# A minibinder against a methyltransferase domain-containing protein

The target was a methyltransferase domain-containing protein from sordariomyceta.

Target sequence: MASSPPAGSEPATEAPTPAPVPVTLEADDPEALIDDGDSALGSEPGSSTTSLASSITRYRIENGRTYHAYKDGKYAYPNDDMEQERLDLQHHICSLTFDGKLFTAPIEADKIERVLDVGCGTGIWTTDFADEYPQATVLGIDLSPIQPMFTPPNAIFQVDDLEEEWTFDDNEAFDFIHARMMTGSLGDWDRFFDQAWNNLKPGGYIELLDILLPVSCADDTLKPDSALLKWSQLLLEGSIIAGRDLNSALTCKEKLEKRGFQGVHQAIYKWPGNRWPKNAKAKEIGMWHQENLTSGLMGLSVAIFTRLLGWNVEELELFLVDVRREMKDTSIHAYWSIYSHYAQKPLEA

Starting binder sequence: MTDDDEELIELGLDVVARAYERHRDDDEPVVIQVDKEVGGRQYRVIHEFDPSDDLVDILEAAADEMIVTLRRRGRSRATLEARRRGRRR

In silico complex, binder last:
Amino acid sequence: MASSPPAGSEPATEAPTPAPVPVTLEADDPEALIDDGDSALGSEPGSSTTSLASSITRYRIENGRTYHAYKDGKYAYPNDDMEQERLDLQHHICSLTFDGKLFTAPIEADKIERVLDVGCGTGIWTTDFADEYPQATVLGIDLSPIQPMFTPPNAIFQVDDLEEEWTFDDNEAFDFIHARMMTGSLGDWDRFFDQAWNNLKPGGYIELLDILLPVSCADDTLKPDSALLKWSQLLLEGSIIAGRDLNSALTCKEKLEKRGFQGVHQAIYKWPGNRWPKNAKAKEIGMWHQENLTSGLMGLSVAIFTRLLGWNVEELELFLVDVRREMKDTSIHAYWSIYSHYAQKPLEA
Amino acid sequence: MTDDDEELIELGLDVVARAYERHRDDDEPVVIQVDKEVGGRQYRVIHEFDPSDDLVDILEAAADEMIVTLRRRGRSRATLEARRRGRRR
């Protein structure tokens, strides 16, 4: 039985406990792991209006799954539609991980006026936050030109390269800077933290959530010659060659402390690679994480393996067959550590 | 899809259609940014289209984007509410 009090209602500035020890995940019985459940979310509303707009809406609702313009090639969206779906799935897993909270930093709700969402992706976190905190302005920044068509008026999106100099006005500092899954995307984390420090108000919070490679296993089911293990290790190695380390979470706490951030808090979550855990929450996270990894497997691999590790595409495709098979194998009790940090810029007089 | 979502889609398509009529002879892409209210909530309608494209194709593409956006938000909100409600017990 876990209780999850509402975020932002308790100003707990004490360091009450060390970082929680990650919960050991128990494997489920093999017979229970055969279950192939599906869940459907959303609804298909009906329409009683008879306008041209209504007719197009009804057609698209009834036939939206065909994506006729995309399939026909006449009005094709870029391949980033699949990446958007992957990012939406990642957001779902984050929501499960935090039990429906958008953030864990102990920020007083009435003090949230300006928020920066670093690497906002599809913008779903930005829009969810803006919906929940209508008095705040939430700025989502990403290299991608993806812009949600319907946004809360207090959500603002900009296309920008966060590795360049941040050009926010000096008098428009943020109360909260949120950075999710930026590991592998930044080459100079010291510069990132310097710029975040400079753009936070005194007393403002930064919060980060990042996956740590390589994959882990608490028992002997992930063998030393596993394709899954090799894949994860090679991704990390290639990321280091690129100068965009996929283990950047390991130094986050130290980099925050060195700059004078106070109350640096670290929590480590486990994302199973599939449904192997007995715990219902972990099993659900694992189910979605498996889908997230397998649907994006080539996209996650191709640049690192071909450009940085010297593999040809055919060689990679064959290797990924074994990787995908092992991702689905519930006898392999693999998981990834997900590091959560938050910290506060000191109140200065 | 809720009744408010359906109303939003119809309103968004009307905004796009009116912008098309106003700018159909333009050589440059048309960028829309307008605030609208549906179901007591404020929404910013943001869209870009090429006025040289056929109007039906423009509206179909806009409808697809609206449906994706609203489904994404609906799924996210449903997840958040389910996790919050489930943890109170």

All structures and outcomes here were computed, and none was checked by experiment.

## The C-terminal half of the second helix

The first mutant changed R to L at position 83, in the binder's second helix. R83 had rested against target L96 and D99 and formed a salt bridge with target E284. According to the model, the mutation likely enhanced binding over the starting design.

In a shifted pose, L83 gave up the salt bridge and lay against target S95, L96, D99 and G100, suggesting that compact nonpolar packing suited this patch better than a long, charged side chain. This mutant became the reference, the best design so far, on which further mutations were made.

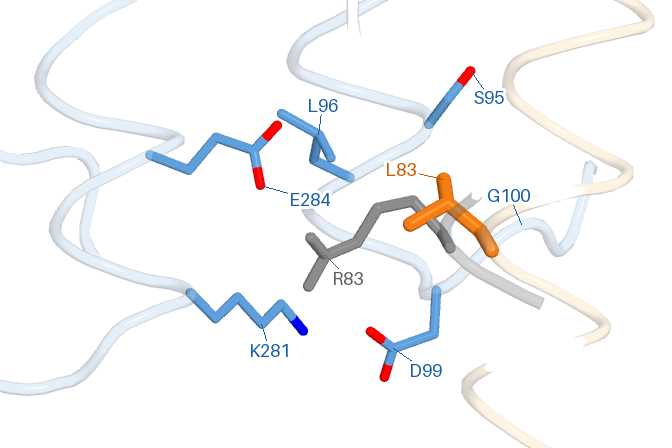
R to L at position 83, with the old side chain gray, the new one orange, and target residues including S95, L96, D99 and E284 blue. These views use one predicted model apiece and draw its polar contacts as dashes; the text follows the consensus of the predictions, so the two can differ.

The next mutant combined R to Y at position 72 with A to L at position 82. R72 had formed a salt bridge with target D88 and touched target T122 and I124, while A82 had no steady partner. With these mutations, predicted engagement was greatly impaired. The model could not place the binder reliably. Losing the charge pair was a plausible cause, but neither mutation was tested alone.

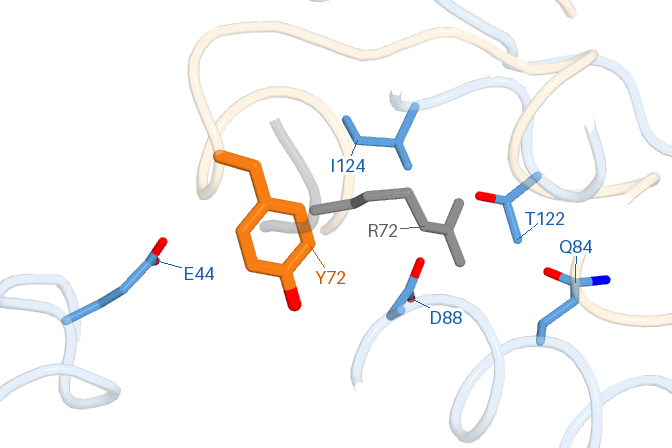
R to Y at position 72, overlaid on the reference pose near target Q84, D88, T122 and I124.

## The second strand and the middle of the second helix

Q to E at position 42 came together with D to E at position 64. Q42, on the second strand, had touched target P153, and D64, on the helix, had paired with target R60. Against the reference, this mutant likely tied on predicted binding.

E42 still touched P153, whereas E64 had no steady contact, and the salt bridge from binder R77 to target D131 disappeared. New contacts, including binder T69 against target P148, may have compensated. Neither mutation was kept.

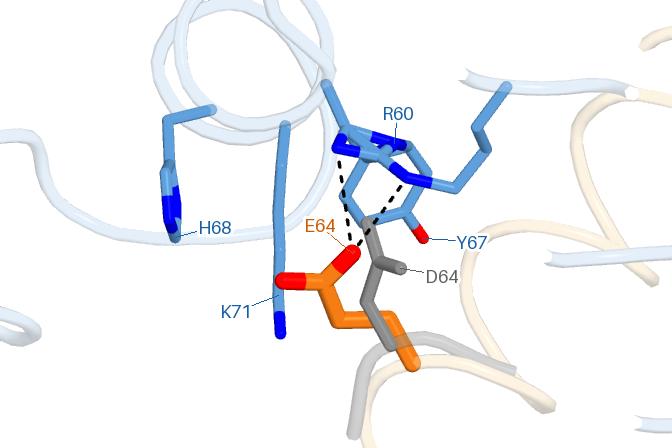
D to E at position 64, near target R60, Y67, H68 and K71.

Modeled next was I to Q at position 46, where the binder's backbone had hydrogen-bonded to the backbone of target M149. It appeared to impair predicted binding severely. Q46 kept that bond and added one to target T151, but the pose moved and binder T79 lost its hydrogen bond to target H92. Accommodating glutamine may have cost more elsewhere than it gained locally.

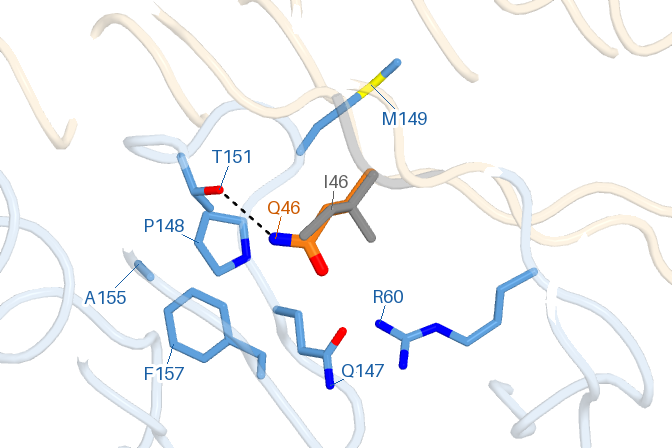
I to Q at position 46, overlaid in the mutant's pose near target Q147, P148, M149 and T151.

Another mutant changed R to Y at position 75, a helix residue without a steady target contact. Here the mutation sharply lowered computed binding. Y75 found no partner either, and the shifted binder again lost the bond from its T79 to target H92. The contacts at position 75 did not explain so large a drop.

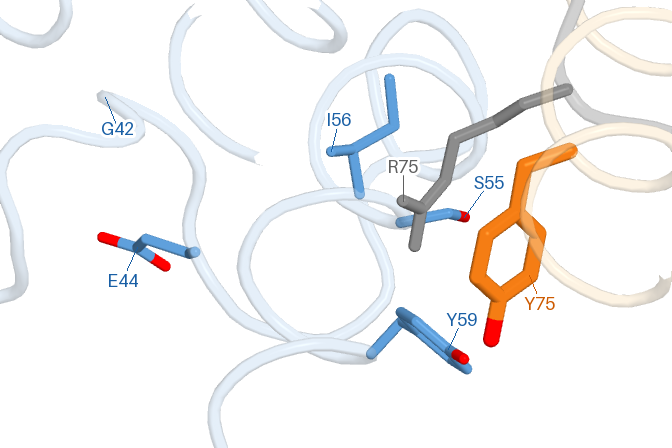
R to Y at position 75, near target E44, S55, I56 and Y59.

A to G at position 61 was paired with T to V at position 69. A61 had only grazed target Y67, and T69 had leaned on target F150. Provided both mutations were present, the binder's hold was expected to loosen greatly. No dependable pose emerged. Glycine can destabilize a helix, and valine lacks threonine's hydroxyl, but their effects could not be separated.

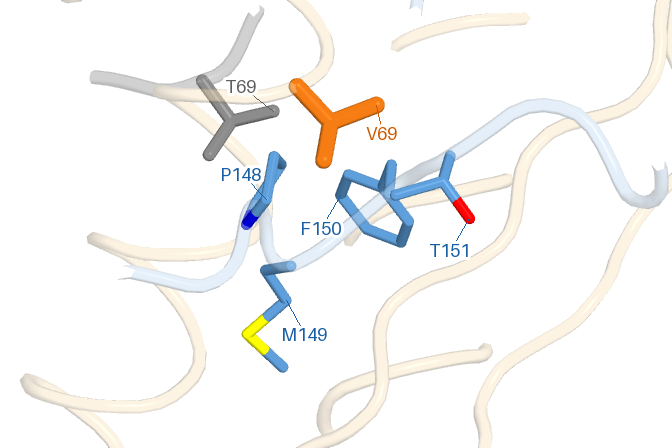
T to V at position 69, overlaid on the reference pose near target P148, M149, F150 and T151.

## The first and second helices

In the first helix, L to R at position 8 replaced a leucine that had packed against target F150. From what the model said, this likely diminished binding by a wide margin. R8 still reached F150, but binder D64 lost its salt bridge to target R60, and binder T79 its hydrogen bond to target H92. A charge probably fitted poorly among the nonpolar side chains around that aromatic ring.

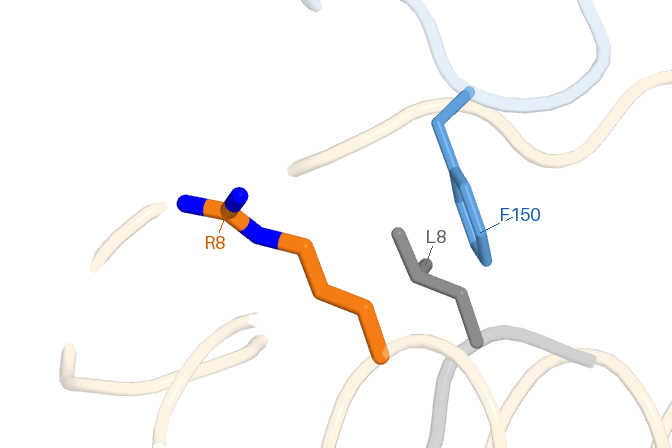
L to R at position 8, beside target F150.

Nearby, E to F at position 6 replaced a residue with no consistent target contact. If the binder took on this mutation, its predicted engagement was likely preserved. The pose shifted, but F6 also found no partner, so the ring presumably had little to contribute. The reference kept E6.

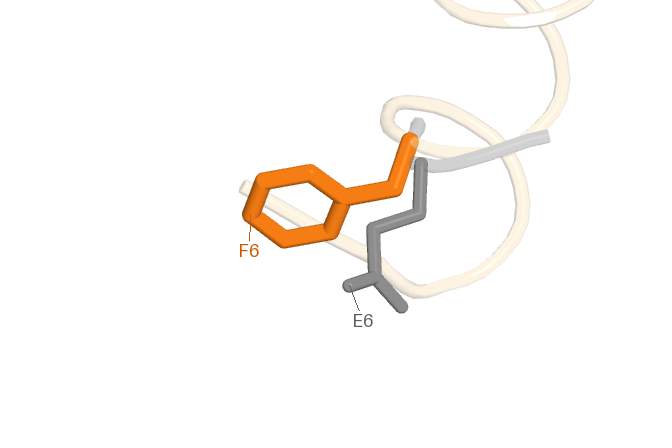
E to F at position 6, overlaid in the mutant's pose, with no target residue close enough to be drawn.

Early in the second helix, V to W at position 56 enlarged another side chain that had lacked a steady partner. Compared with the reference, the mutant came out about even on modeled binding. W56 reached target R65 in a shifted pose, but the added contact apparently brought no net benefit, and the mutation was not carried forward.

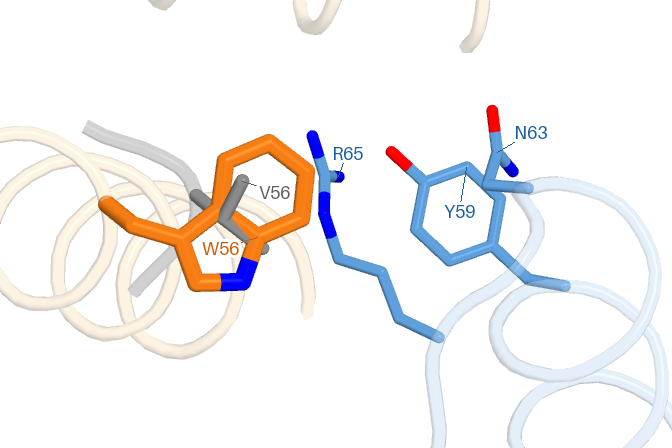
V to W at position 56, near target Y59, N63 and R65.

L to R at position 8 was then combined with T to F at position 69. Both original residues had touched target F150. When this pair was modeled, it appeared to impair binding severely, and the binder's placement was uncertain. Because the arginine alone had already done badly, the result said little about phenylalanine at position 69.

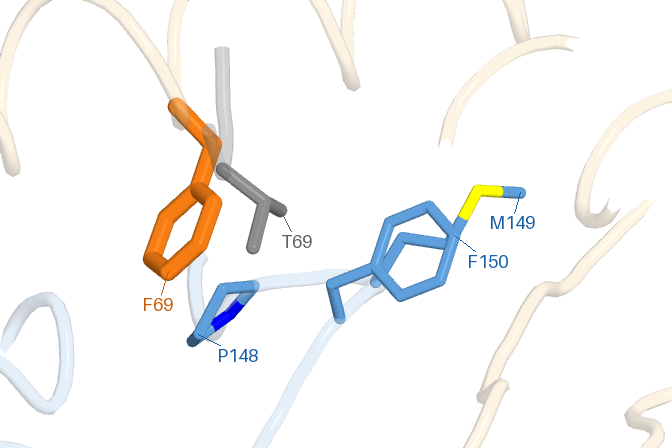
T to F at position 69, near target P148, M149 and F150.

## The binder's C-terminal end and second strand

L to F at position 80 altered a helix residue that had sat against target G100. Here computed binding fell steeply, and the model settled on no trustworthy arrangement. Glycine lets a neighbor approach the backbone closely, so the larger, rigid ring may not have fitted where leucine did.

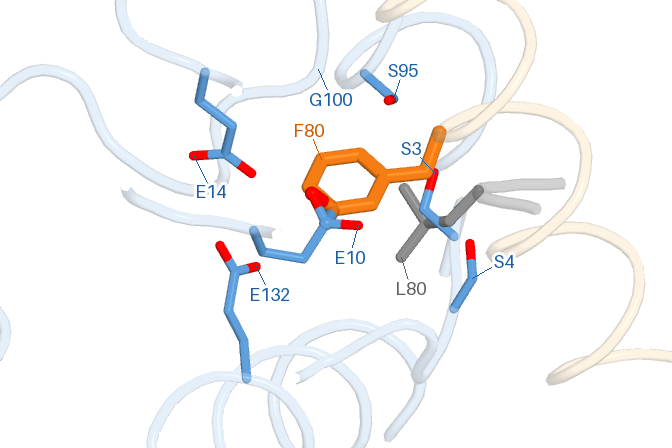
L to F at position 80, with target residues including S95, G100 and E132.

On the strand, H to M at position 47 replaced a histidine lying against target M149. With methionine present, the binder's hold was predicted to loosen. M47 still touched M149, and binder I58 gained contact with target Y75, but the links from binder D64 to target R60 and from binder T79 to target H92 broke. The extra packing seemingly did not make up for the shift in pose.

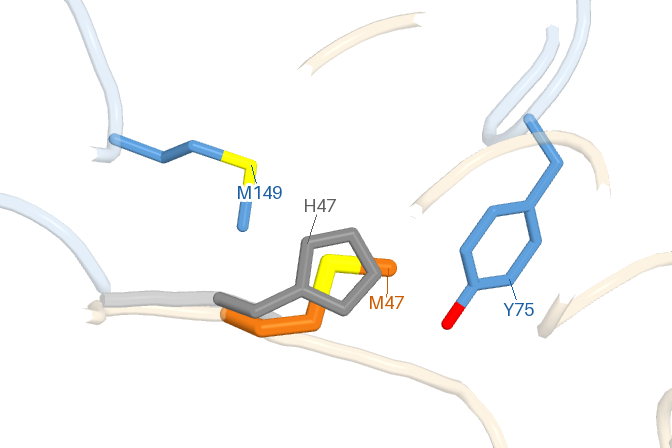
H to M at position 47, overlaid in the mutant's pose near target Y75 and M149.

The following mutant joined Q to V at position 42 with V to L at position 45. Q42 had touched target P153, and V45 target F150. By the model's account, the pair likely enhanced binding.

V42 stayed on P153, L45 reached both target M149 and F150, and binder Y43 also met F150. Binder T69 left that ring, and binder D64 lost its salt bridge to target R60. Better nonpolar coverage of the target loop may have outweighed these losses, though neither mutation could be credited alone. Both joined L83 in the new reference.

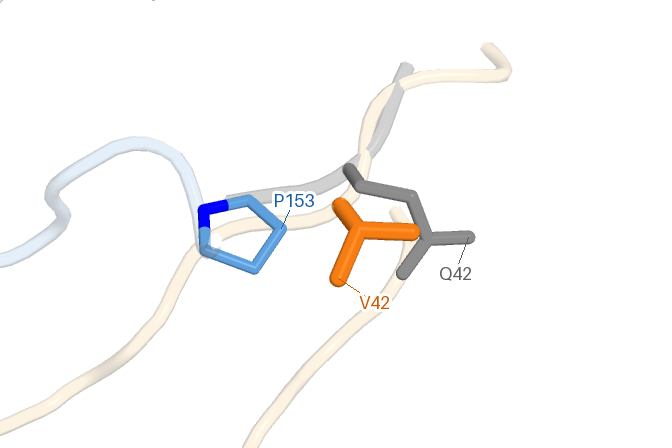
Q to V at position 42, beside target P153.

Back on the helix, R to Y at position 77 replaced an arginine that had formed a salt bridge with target D131. Once the binder took on this mutation, its predicted engagement was heavily impaired. No reliable complex was available to inspect, but a neutral ring was probably a poor substitute for a positive charge beside this acidic surface.

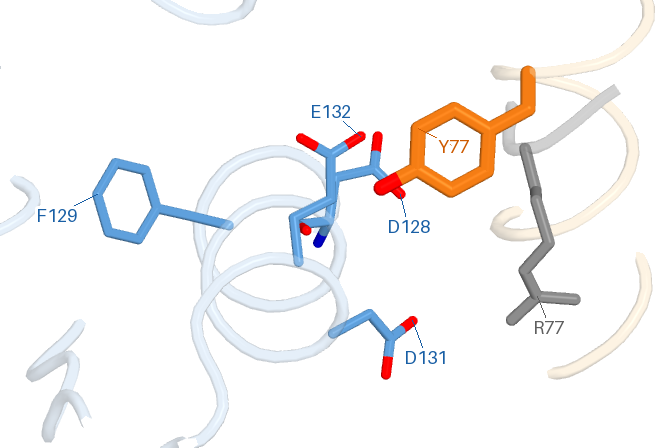
R to Y at position 77, overlaid on the reference pose near target D128, F129, D131 and E132.

In the binder's tail, R to Q at position 87 changed a residue that had no stable contact in the current reference. Against that reference, predicted binding was likely a tie. Q87 touched target D99 in a shifted pose, apparently to little effect, and R87 was retained.

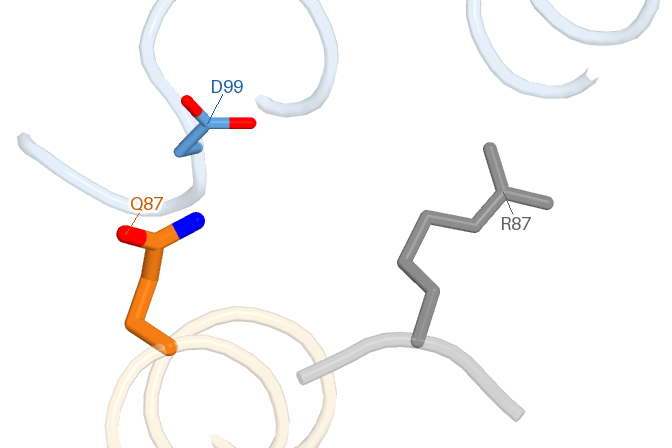
R to Q at position 87, overlaid in the mutant's pose beside target D99.

I to N at position 46 replaced an isoleucine that, in this reference, had rested against target Q147. As modeled, the mutation appeared to enhance binding, and it was kept.

N46 held the Q147 contact and hydrogen-bonded to target T151 and the backbone of target P148, while its own backbone paired with that of target M149. Binder T69 also returned to target F150. Glutamine had bonded to T151 too, yet fared badly, so an amide alone was not the explanation. The shorter asparagine may have fitted the loop better, although the two were tested with different residues at positions 42 and 45.

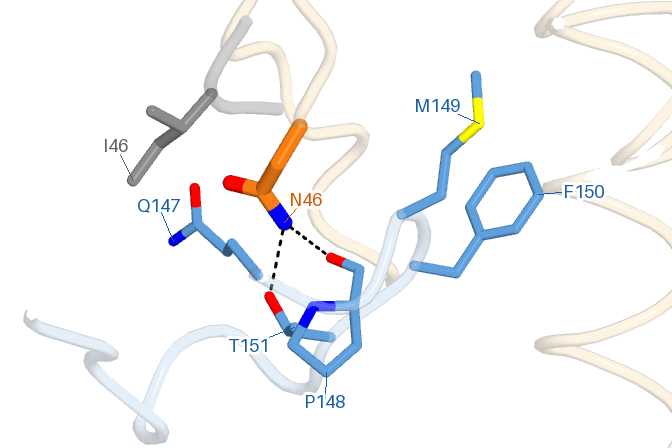
I to N at position 46, near target Q147, P148, M149, F150 and T151.

## The interface as a whole

The best design overall carried Q to V at position 42, V to L at position 45, I to N at position 46 and R to L at position 83. It was predicted to bind far better than the start, with a confidently modeled interface.

Final binder sequence: MTDDDEELIELGLDVVARAYERHRDDDEPVVIQVDKEVGGRVYRLNHEFDPSDDLVDILEAAADEMIVTLRRRGRSRATLEALRRGRRR

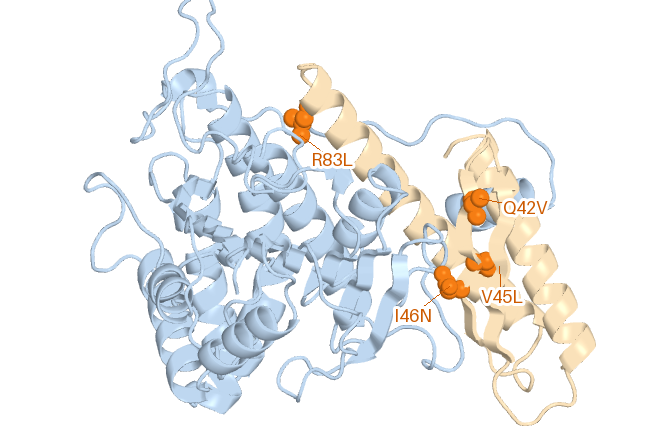
The whole final complex, with the target pale blue, the binder pale orange, and side chains that differ from the start as orange spheres.

The predictions favored a binder strand running along the target loop from Q147 to P153, with backbone hydrogen bonds at binder positions 44 and 46. They favored a short amide at 46, valine and leucine together at 42 and 45, and histidine over methionine at 47. Binder L8, Y43, L45, M66, T69 and L70 gave target F150 largely nonpolar surroundings.

Along the second helix, the predictions favored arginines at 72, 73 and 84 facing target D88, D131 and E132, another arginine at 77, a small hydrogen-bonding serine at 76, and leucines at 80 and 83. Larger nonpolar groups at 6 or 56 offered no clear gain. The predictions argued against arginine at 8, glutamine at 46, tyrosine at 75 or 77 and phenylalanine at 80, and against the paired mutations tried at 72 and 82 and at 61 and 69.